# Side-chain requirements of a minibinder against Acel_1550

The site on the actinomycete UPF0102 protein Acel_1550 posed a problem of mixed chemistry. Aliphatic, aromatic and charged side chains lay beside accessible backbone, spread over helix, strand and loop. A helical binder had to cover the nonpolar surface without leaving polar groups buried and unpaired.

Target sequence: MAGTASAREALGRFGEELAAQHLQTLGMTILARNWRCRSGELDIVARDGYTLVVCEVKTRRGVGFGEPLESVTPRKAARLRQLAVAWLTEHAATRVDTTEGTHGYTAVRFDVVAILHRKEDGPTIEYVRGAF

Starting minibinder, 93 residues: SEEEEGEEIDEKEVKKFMKSLKDLKLPEQIKKRKKILKRIKRQVEKLEKELKELKKKSGGKKTKEIKELEKKIRFLRKSGIHISFFLIDAKLQ

Backbone model:
């Protein structure tokens, strides 16, 4: 019987859409979604004032209660940082820096949005600002 | 420890900060990074306001004061980005 992989893909896209909307309600501007390079993929890249935000999205379907947000390992944190550098390099190289700081960031922040989708309930969103 | 509210951040303080992360576990590194990045953000905001006023008074002419302020702002931005990416983990080296 077909359909299991398609259902997982749909769940992931739904979760990423909810995460993007959540970040926007917090005042962020979405810069990229599902950005890929040789080293991997970034789920959401956003701007929060002077801060560039890289947001990982975790989507789950299940009956687990109180599922904790998983810790990010040092290796994964380093990989995501490498991807953030790649994103900045690609986008910084195509613009001229203005003196007004329109494109100047003072920090990069790594956030996590976890979405638990249950059949009986609507989705639950857990957001961790500066998770790593 | 801090009580001075983080006076002006220079190269020496950034180096000292980076060294202070050695031997800290990741959660502690995150806390220290958040604190210094907040200071950097506040200083950049202040300096950018000053720069805007100086440019207004100079009519767009790049004075020595404007050039020095731009250099300080550029240093702080670079430092903040660098600190954001800094991770001390021997297993990744």
């Amino acid at each position: 019987m077909a359909g299991t992989a398609s259902a997982r893909e749909a769940l992931g896209r739904f979760g990423e859409e909810l995460a993007a909307q959540h970040l926007q309600t917090l005042g962020m501007t979405i810069l990229a979604r599902n950005w890929r390079c040789r080293s991997g993929e970034l789920d959401i890249v956003a701007r929060d004032g002077y801060t560039l935000v890289v947001c990982e999205v975790k989507t789950r379907r299940g009956v687990g209660f109180g599922e904790p947000l998983e810790s990010v390992t040092p290796r994964k944190a380093a990989r995501l940082r490498q991807l953030a550098v790649a994103w900045l390099t690609e986008h910084a190289a195509t613009r001229v820096d203005t003196t007004e700081g329109t494109h100047g960031y003072t920090a990069v922040r790594f956030d996590v949005v976890a979405i638990l989708h249950r059949k009986e309930d609507g989705p639950t969103i857990e957001y961790v600002r500066g998770a790593f | 420890s801090e009580e001075e509210e983080g006076e002006e951040i220079d190269e020496k303080e950034v180096k000292k900060f980076m060294k202070s992360l050695k031997d800290l576990k990741l959660p502690e590194q995150i806390k220290k990074r958040k604190k210094i990045l907040k200071r950097i953000k506040r200083q950049v905001e202040k300096l950018e306001k000053e720069l805007k006023e100086l440019k207004k008074k100079s009519g767009g002419k790049k004075t020595k004061e404007i050039k020095e302020l731009e250099k300080k702002i550029r240093f702080l931005r670079k430092s903040g980005i660098h600190i954001s990416f800094f991770l001390i983990d021997a297993k990744l080296q």

The binder met the target through its second and third helices. Each round made one mutation in the parent, the best design up to that point. All structures and binding effects described here were computed, and only experiments could confirm them.

## The face of helix 3

The first round changed F to L at position 85, and predicted binding improved greatly. Phenylalanine had touched target R81, A84, V85, L88, V108 and F110, whereas leucine kept only R81 and V85. The binder shifted, its I81 forming a backbone hydrogen bond with target T106 and its I88 reaching target F110. The benefit may have come from this repositioning more than from leucine itself. The variant became the parent.

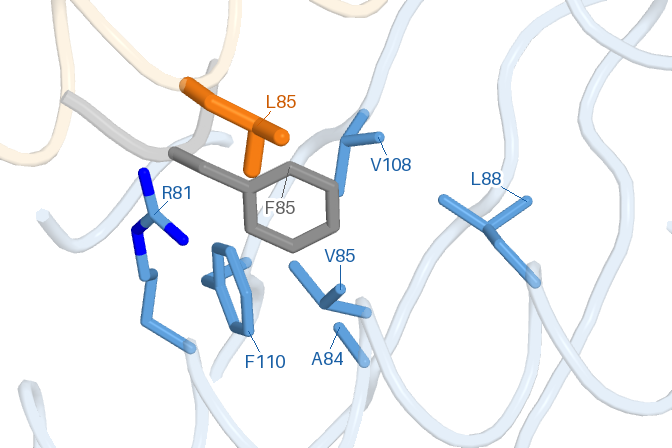
F to L at position 85, with the old side chain gray, the new one orange, and target R81, A84, V85, L88, V108 and F110 blue. Only one of the repeated predictions is pictured each time, with dashes for its possible hydrogen bonds; a bond that most other predictions lack is treated as absent in the text.

With G to R at position 80, the modelled interface deteriorated sharply. Glycine had only grazed target T106 and A107, and the arginine variant could not be placed reliably. The helix probably passed too close to the target here to admit a long side chain.

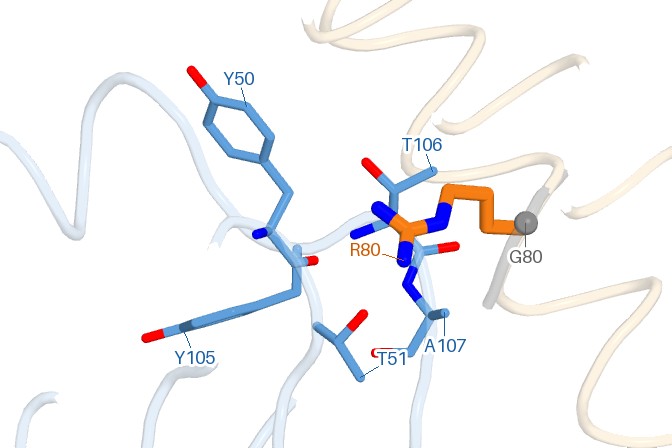
G to R at position 80, overlaid on the parent's pose near target Y105, T106 and A107.

Mutating D to L at position 89 greatly reduced predicted binding. Aspartate had formed a salt bridge with target R81, which leucine could not replace, and no dependable binding mode emerged. The charge pair plausibly helped to orient the helix.

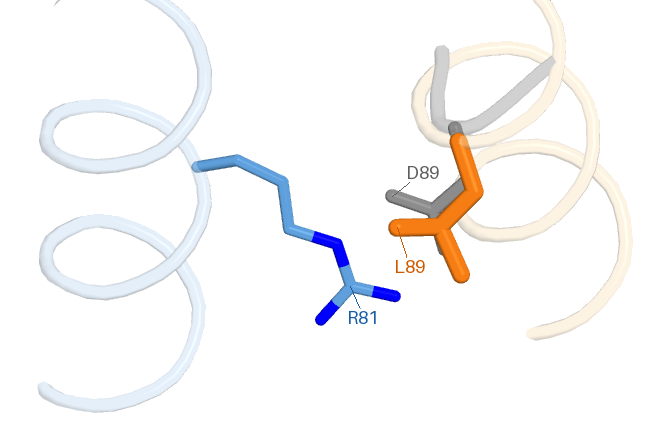
D to L at position 89, overlaid on the parent's pose beside target R81.

## Around target Y50 and T106

R to F at position 77, in helix 3, improved predicted binding. Arginine had lain along the target loop from H103 to T106 and hydrogen-bonded to the backbone of T102. Phenylalanine gave up that bond but kept the loop contacts and added target Y50, which binder V44 now touched too. A nonpolar ring apparently suited this tyrosine-flanked surface, and the mutation was carried forward.

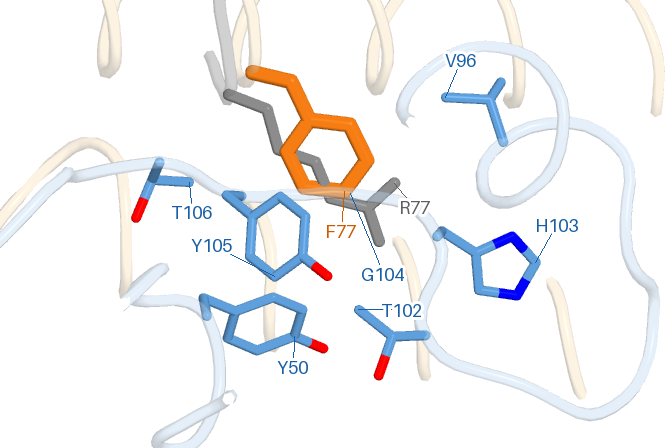
R to F at position 77, with target Y50, V96 and T102 to T106.

The next round tried F to W at position 77, and predicted binding fell steeply. Tryptophan retained target H103, G104 and Y105 and reached T102, but lost Y50 and T106. The larger indole seemed unable to sit where the phenyl ring had.

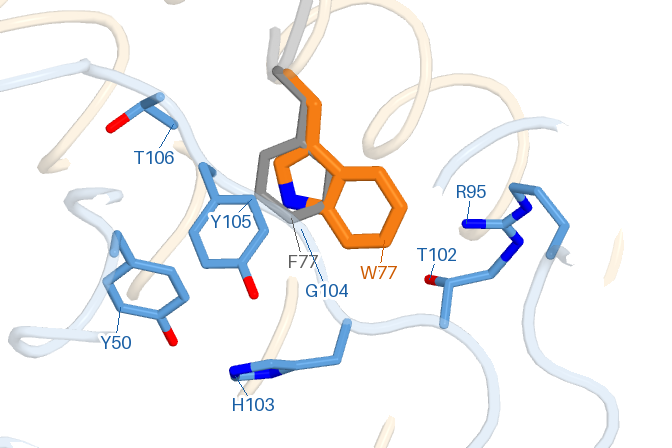
F to W at position 77, with target Y50, R95 and T102 to T106.

In helix 2, V to L at position 44 reduced predicted binding. Valine had touched both target Y50 and T106. Leucine held only Y50, and binder I40 also lost T106, suggesting that the shorter side chain let this helix settle more closely.

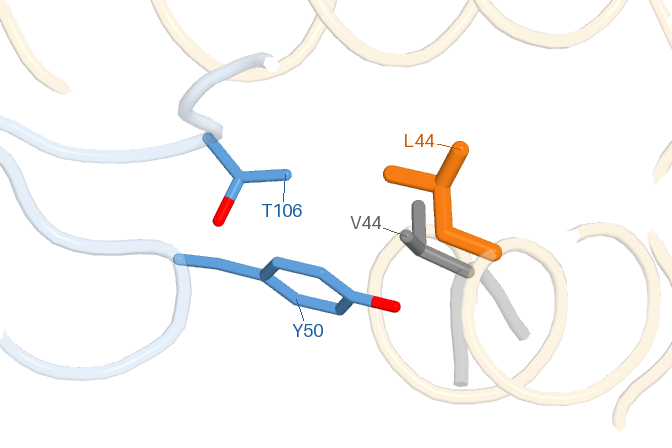
V to L at position 44, beside target Y50 and T106.

After G to E at position 80, the modelled interface deteriorated severely. Glycine had made glancing contact with target T106, while glutamate left the binder's placement uncertain. Since both charges had now fared alike here, crowding was a likelier cause than electrostatics.

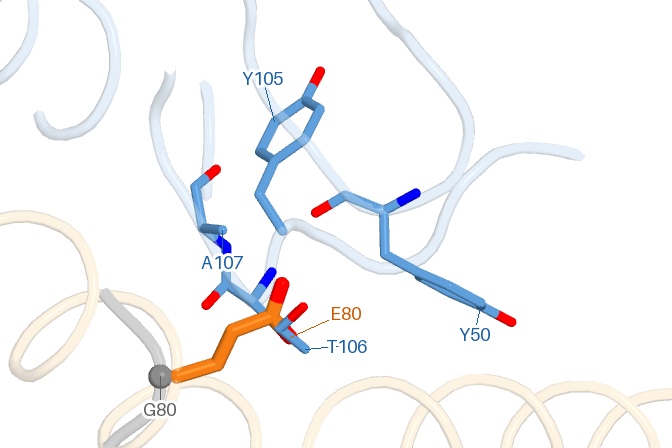
G to E at position 80, overlaid on the parent's pose near target Y50, Y105, T106 and A107.

## The edges of the interface

L to A at position 92, near the end of helix 3, strongly reduced predicted binding. Leucine had rested against target A77 and A78, whereas alanine merely brushed V72, P74 and A77. A methyl group was probably too short to cover this nonpolar patch in the parent's pose.

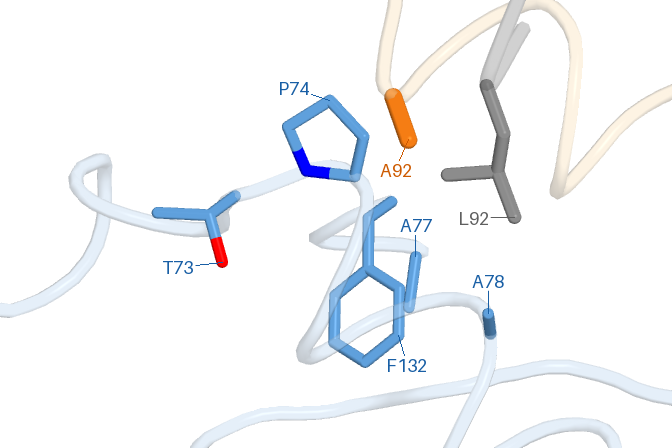
L to A at position 92, with target P74, A77 and A78.

Predicted binding dropped sharply with K to Y at position 41, in helix 2. Lysine had scarcely reached target Y50 and T106, and the tyrosine variant had no well-defined placement. A rigid ring may have intruded where a flexible chain could bend aside, although the contacts did not establish this.

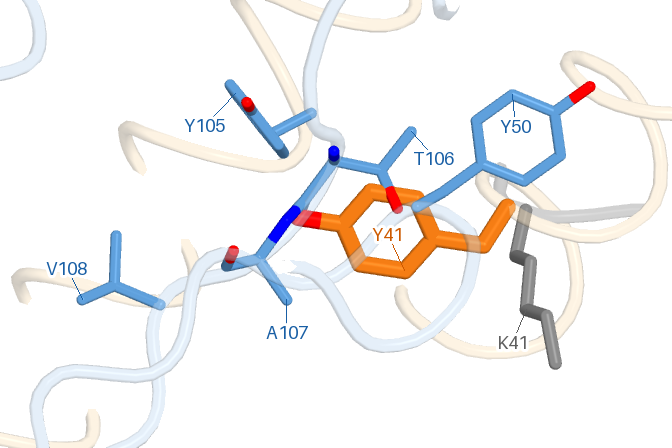
K to Y at position 41, overlaid on the parent's pose near target Y50 and Y105 to V108.

L to T at position 92 left predicted binding essentially unchanged. Threonine lost leucine's contacts with target A77 and A78 and made no lasting ones of its own. However, the binder moved, bringing its L37, I73 and F77 against target A107, V96 and T94, respectively. This rearrangement, not seen with alanine, may have offset the loss. The parent kept leucine.

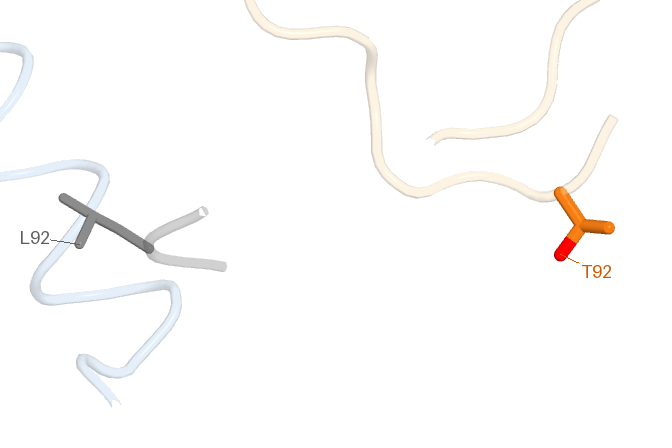
L to T at position 92, with the parent overlaid on the new pose and no target residue near enough to draw.

When R was changed to A at position 74, in helix 3, predicted binding stayed about level. Neither residue contacted the target consistently, so the arginine appeared to contribute little in this parent. The mutation was not retained.

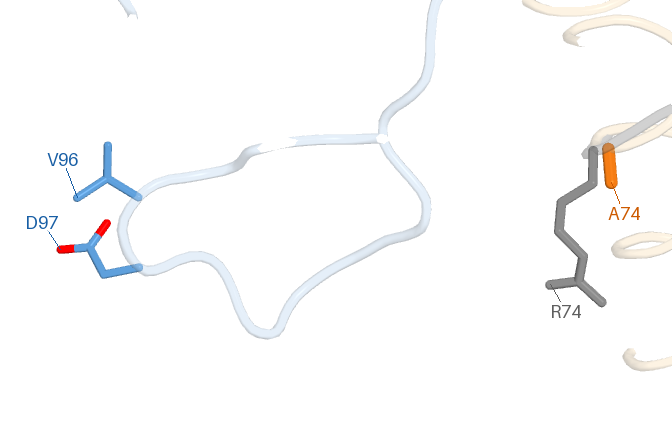
R to A at position 74, with target V96 and D97.

F to Q at position 86, also in helix 3, improved the modelled interface. Neither side chain engaged the target steadily, so direct contacts did not explain the result. Elsewhere, binder I73, F77 and I81 gained target V96, T94 and A93, respectively, while I81 left target A107. A polar residue may simply have suited a position outside the interface. This variant became the parent.

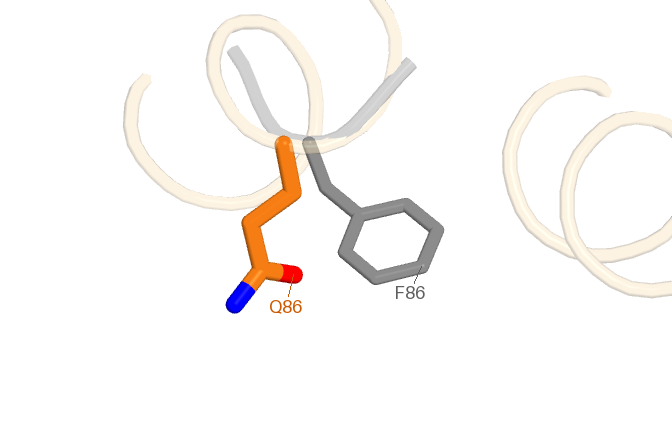
F to Q at position 86, with no target residue near enough to draw.

## The centre of the interface

Reverting F to R at position 77 greatly reduced predicted binding. Phenylalanine had by now spanned target Y50, T94 to V96 and G104 to T106. Arginine contacted only H103 to T106, hydrogen-bonding to the backbone of H103 and G104. The pose shifted, and binder V44 and E48 lost their contacts with target Y50. The new hydrogen bonds apparently could not replace the ring's broad packing.

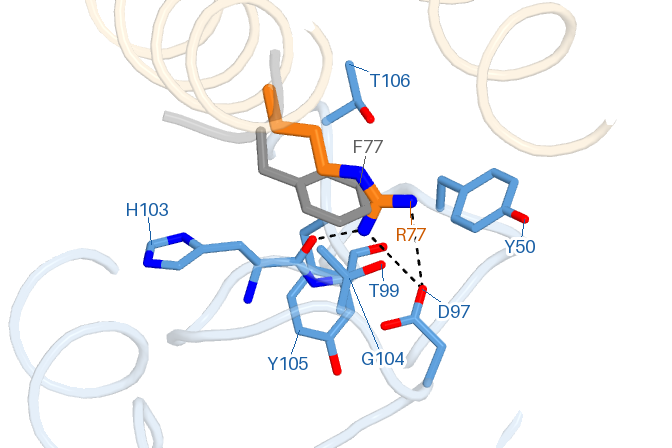
F to R at position 77, with target Y50 and H103 to T106.

The modelled interface deteriorated with S to N at position 84, in helix 3. Both residues lay against target A107 and hydrogen-bonded to the backbone of V108, so their own contacts offered no explanation. The larger amide may have nudged the helix, since binder E70 lost target V96 and binder I81 lost target A93.

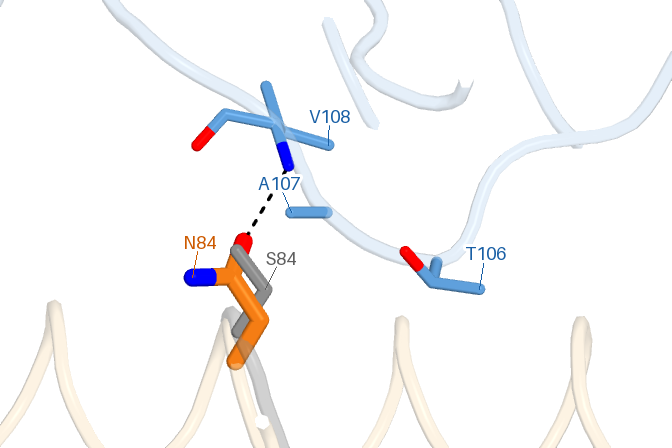
S to N at position 84, with target T106, A107 and V108.

Reverting L to F at position 85 made no appreciable difference to predicted binding. Phenylalanine kept leucine's contacts with target R81, V85 and V108 and added A84 and L88, without evident benefit. Leucine remained in the parent, but its earlier advantage seemed to depend on the surrounding sequence and pose.

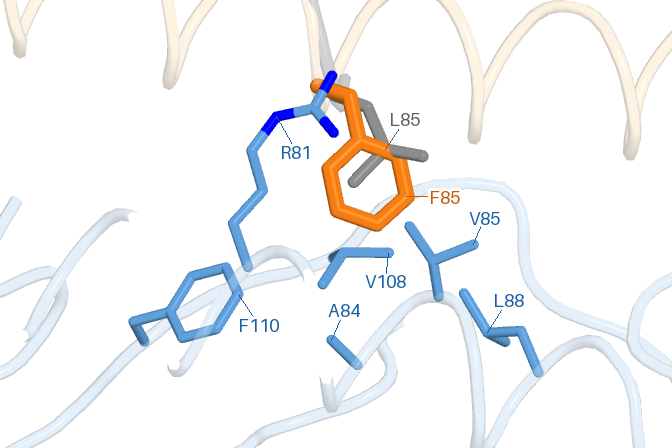
L to F at position 85, with target R81, A84, V85, L88, V108 and F110.

L to K at position 85 caused a large fall in predicted binding. In a shifted pose, lysine still touched target V85 and hydrogen-bonded to T89, but lost R81 and V108. Its positive charge was probably ill suited to a largely nonpolar patch bordered by arginine.

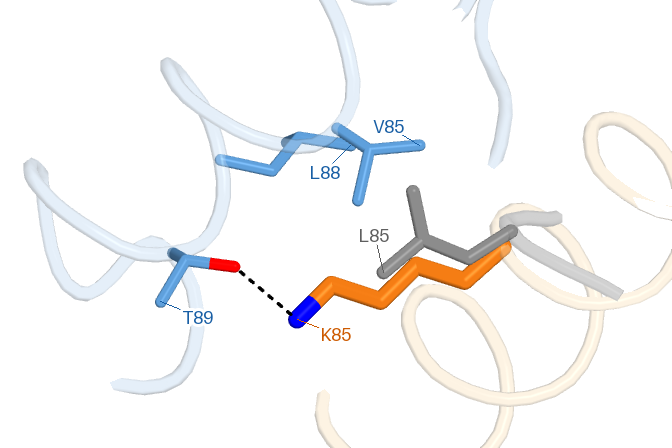
L to K at position 85, with the parent overlaid on the new pose near target V85, L88 and T89.

## The loop between helices 2 and 3

With K to N at position 62, predicted binding was effectively unchanged. Neither residue had a persistent target contact, and a new contact between binder K41 and target Y50 brought no clear advantage. The parent kept its lysine.

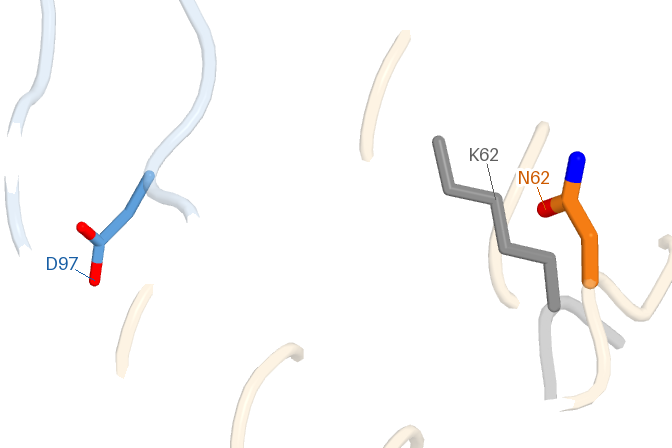
K to N at position 62, with target D97.

## The interface as a whole

The best design carried F to L at position 85, R to F at position 77 and F to Q at position 86. Its interface was modelled with confidence, and its predicted binding was greatly improved over the start.

Final sequence: SEEEEGEEIDEKEVKKFMKSLKDLKLPEQIKKRKKILKRIKRQVEKLEKELKELKKKSGGKKTKEIKELEKKIRFLFKSGIHISLQLIDAKLQ

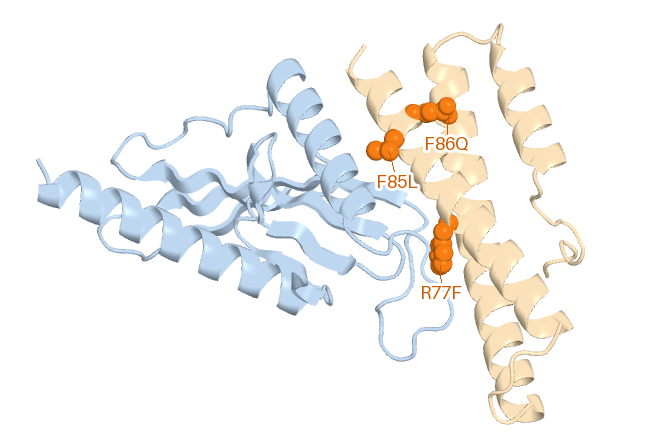
The final complex, with the target pale blue, the binder pale orange and the side chains that differ from the start as orange spheres.

The predictions favored an interface carried mainly by helix 3. Position 77 was best served by phenylalanine, spread across target Y50 and the neighbouring loop residues, and position 85 by a hydrophobic side chain, either leucine or phenylalanine in the final background. A small serine at 84 bonded to the target's strand backbone, aspartate at 89 paired with target R81, and glutamine was preferred to phenylalanine at 86. Leucine at 92 covered target A77, with threonine tolerated in a shifted pose. From helix 2, compact V44 and hydrogen-bonding E48 engaged target Y50.

The models disfavored long charged residues in place of glycine at 80, tyrosine at 41, and the larger side chains tried at 44 and 84. They also argued against tryptophan or arginine at 77, lysine at 85, alanine at 92 and exchanging the acid at 89 for leucine.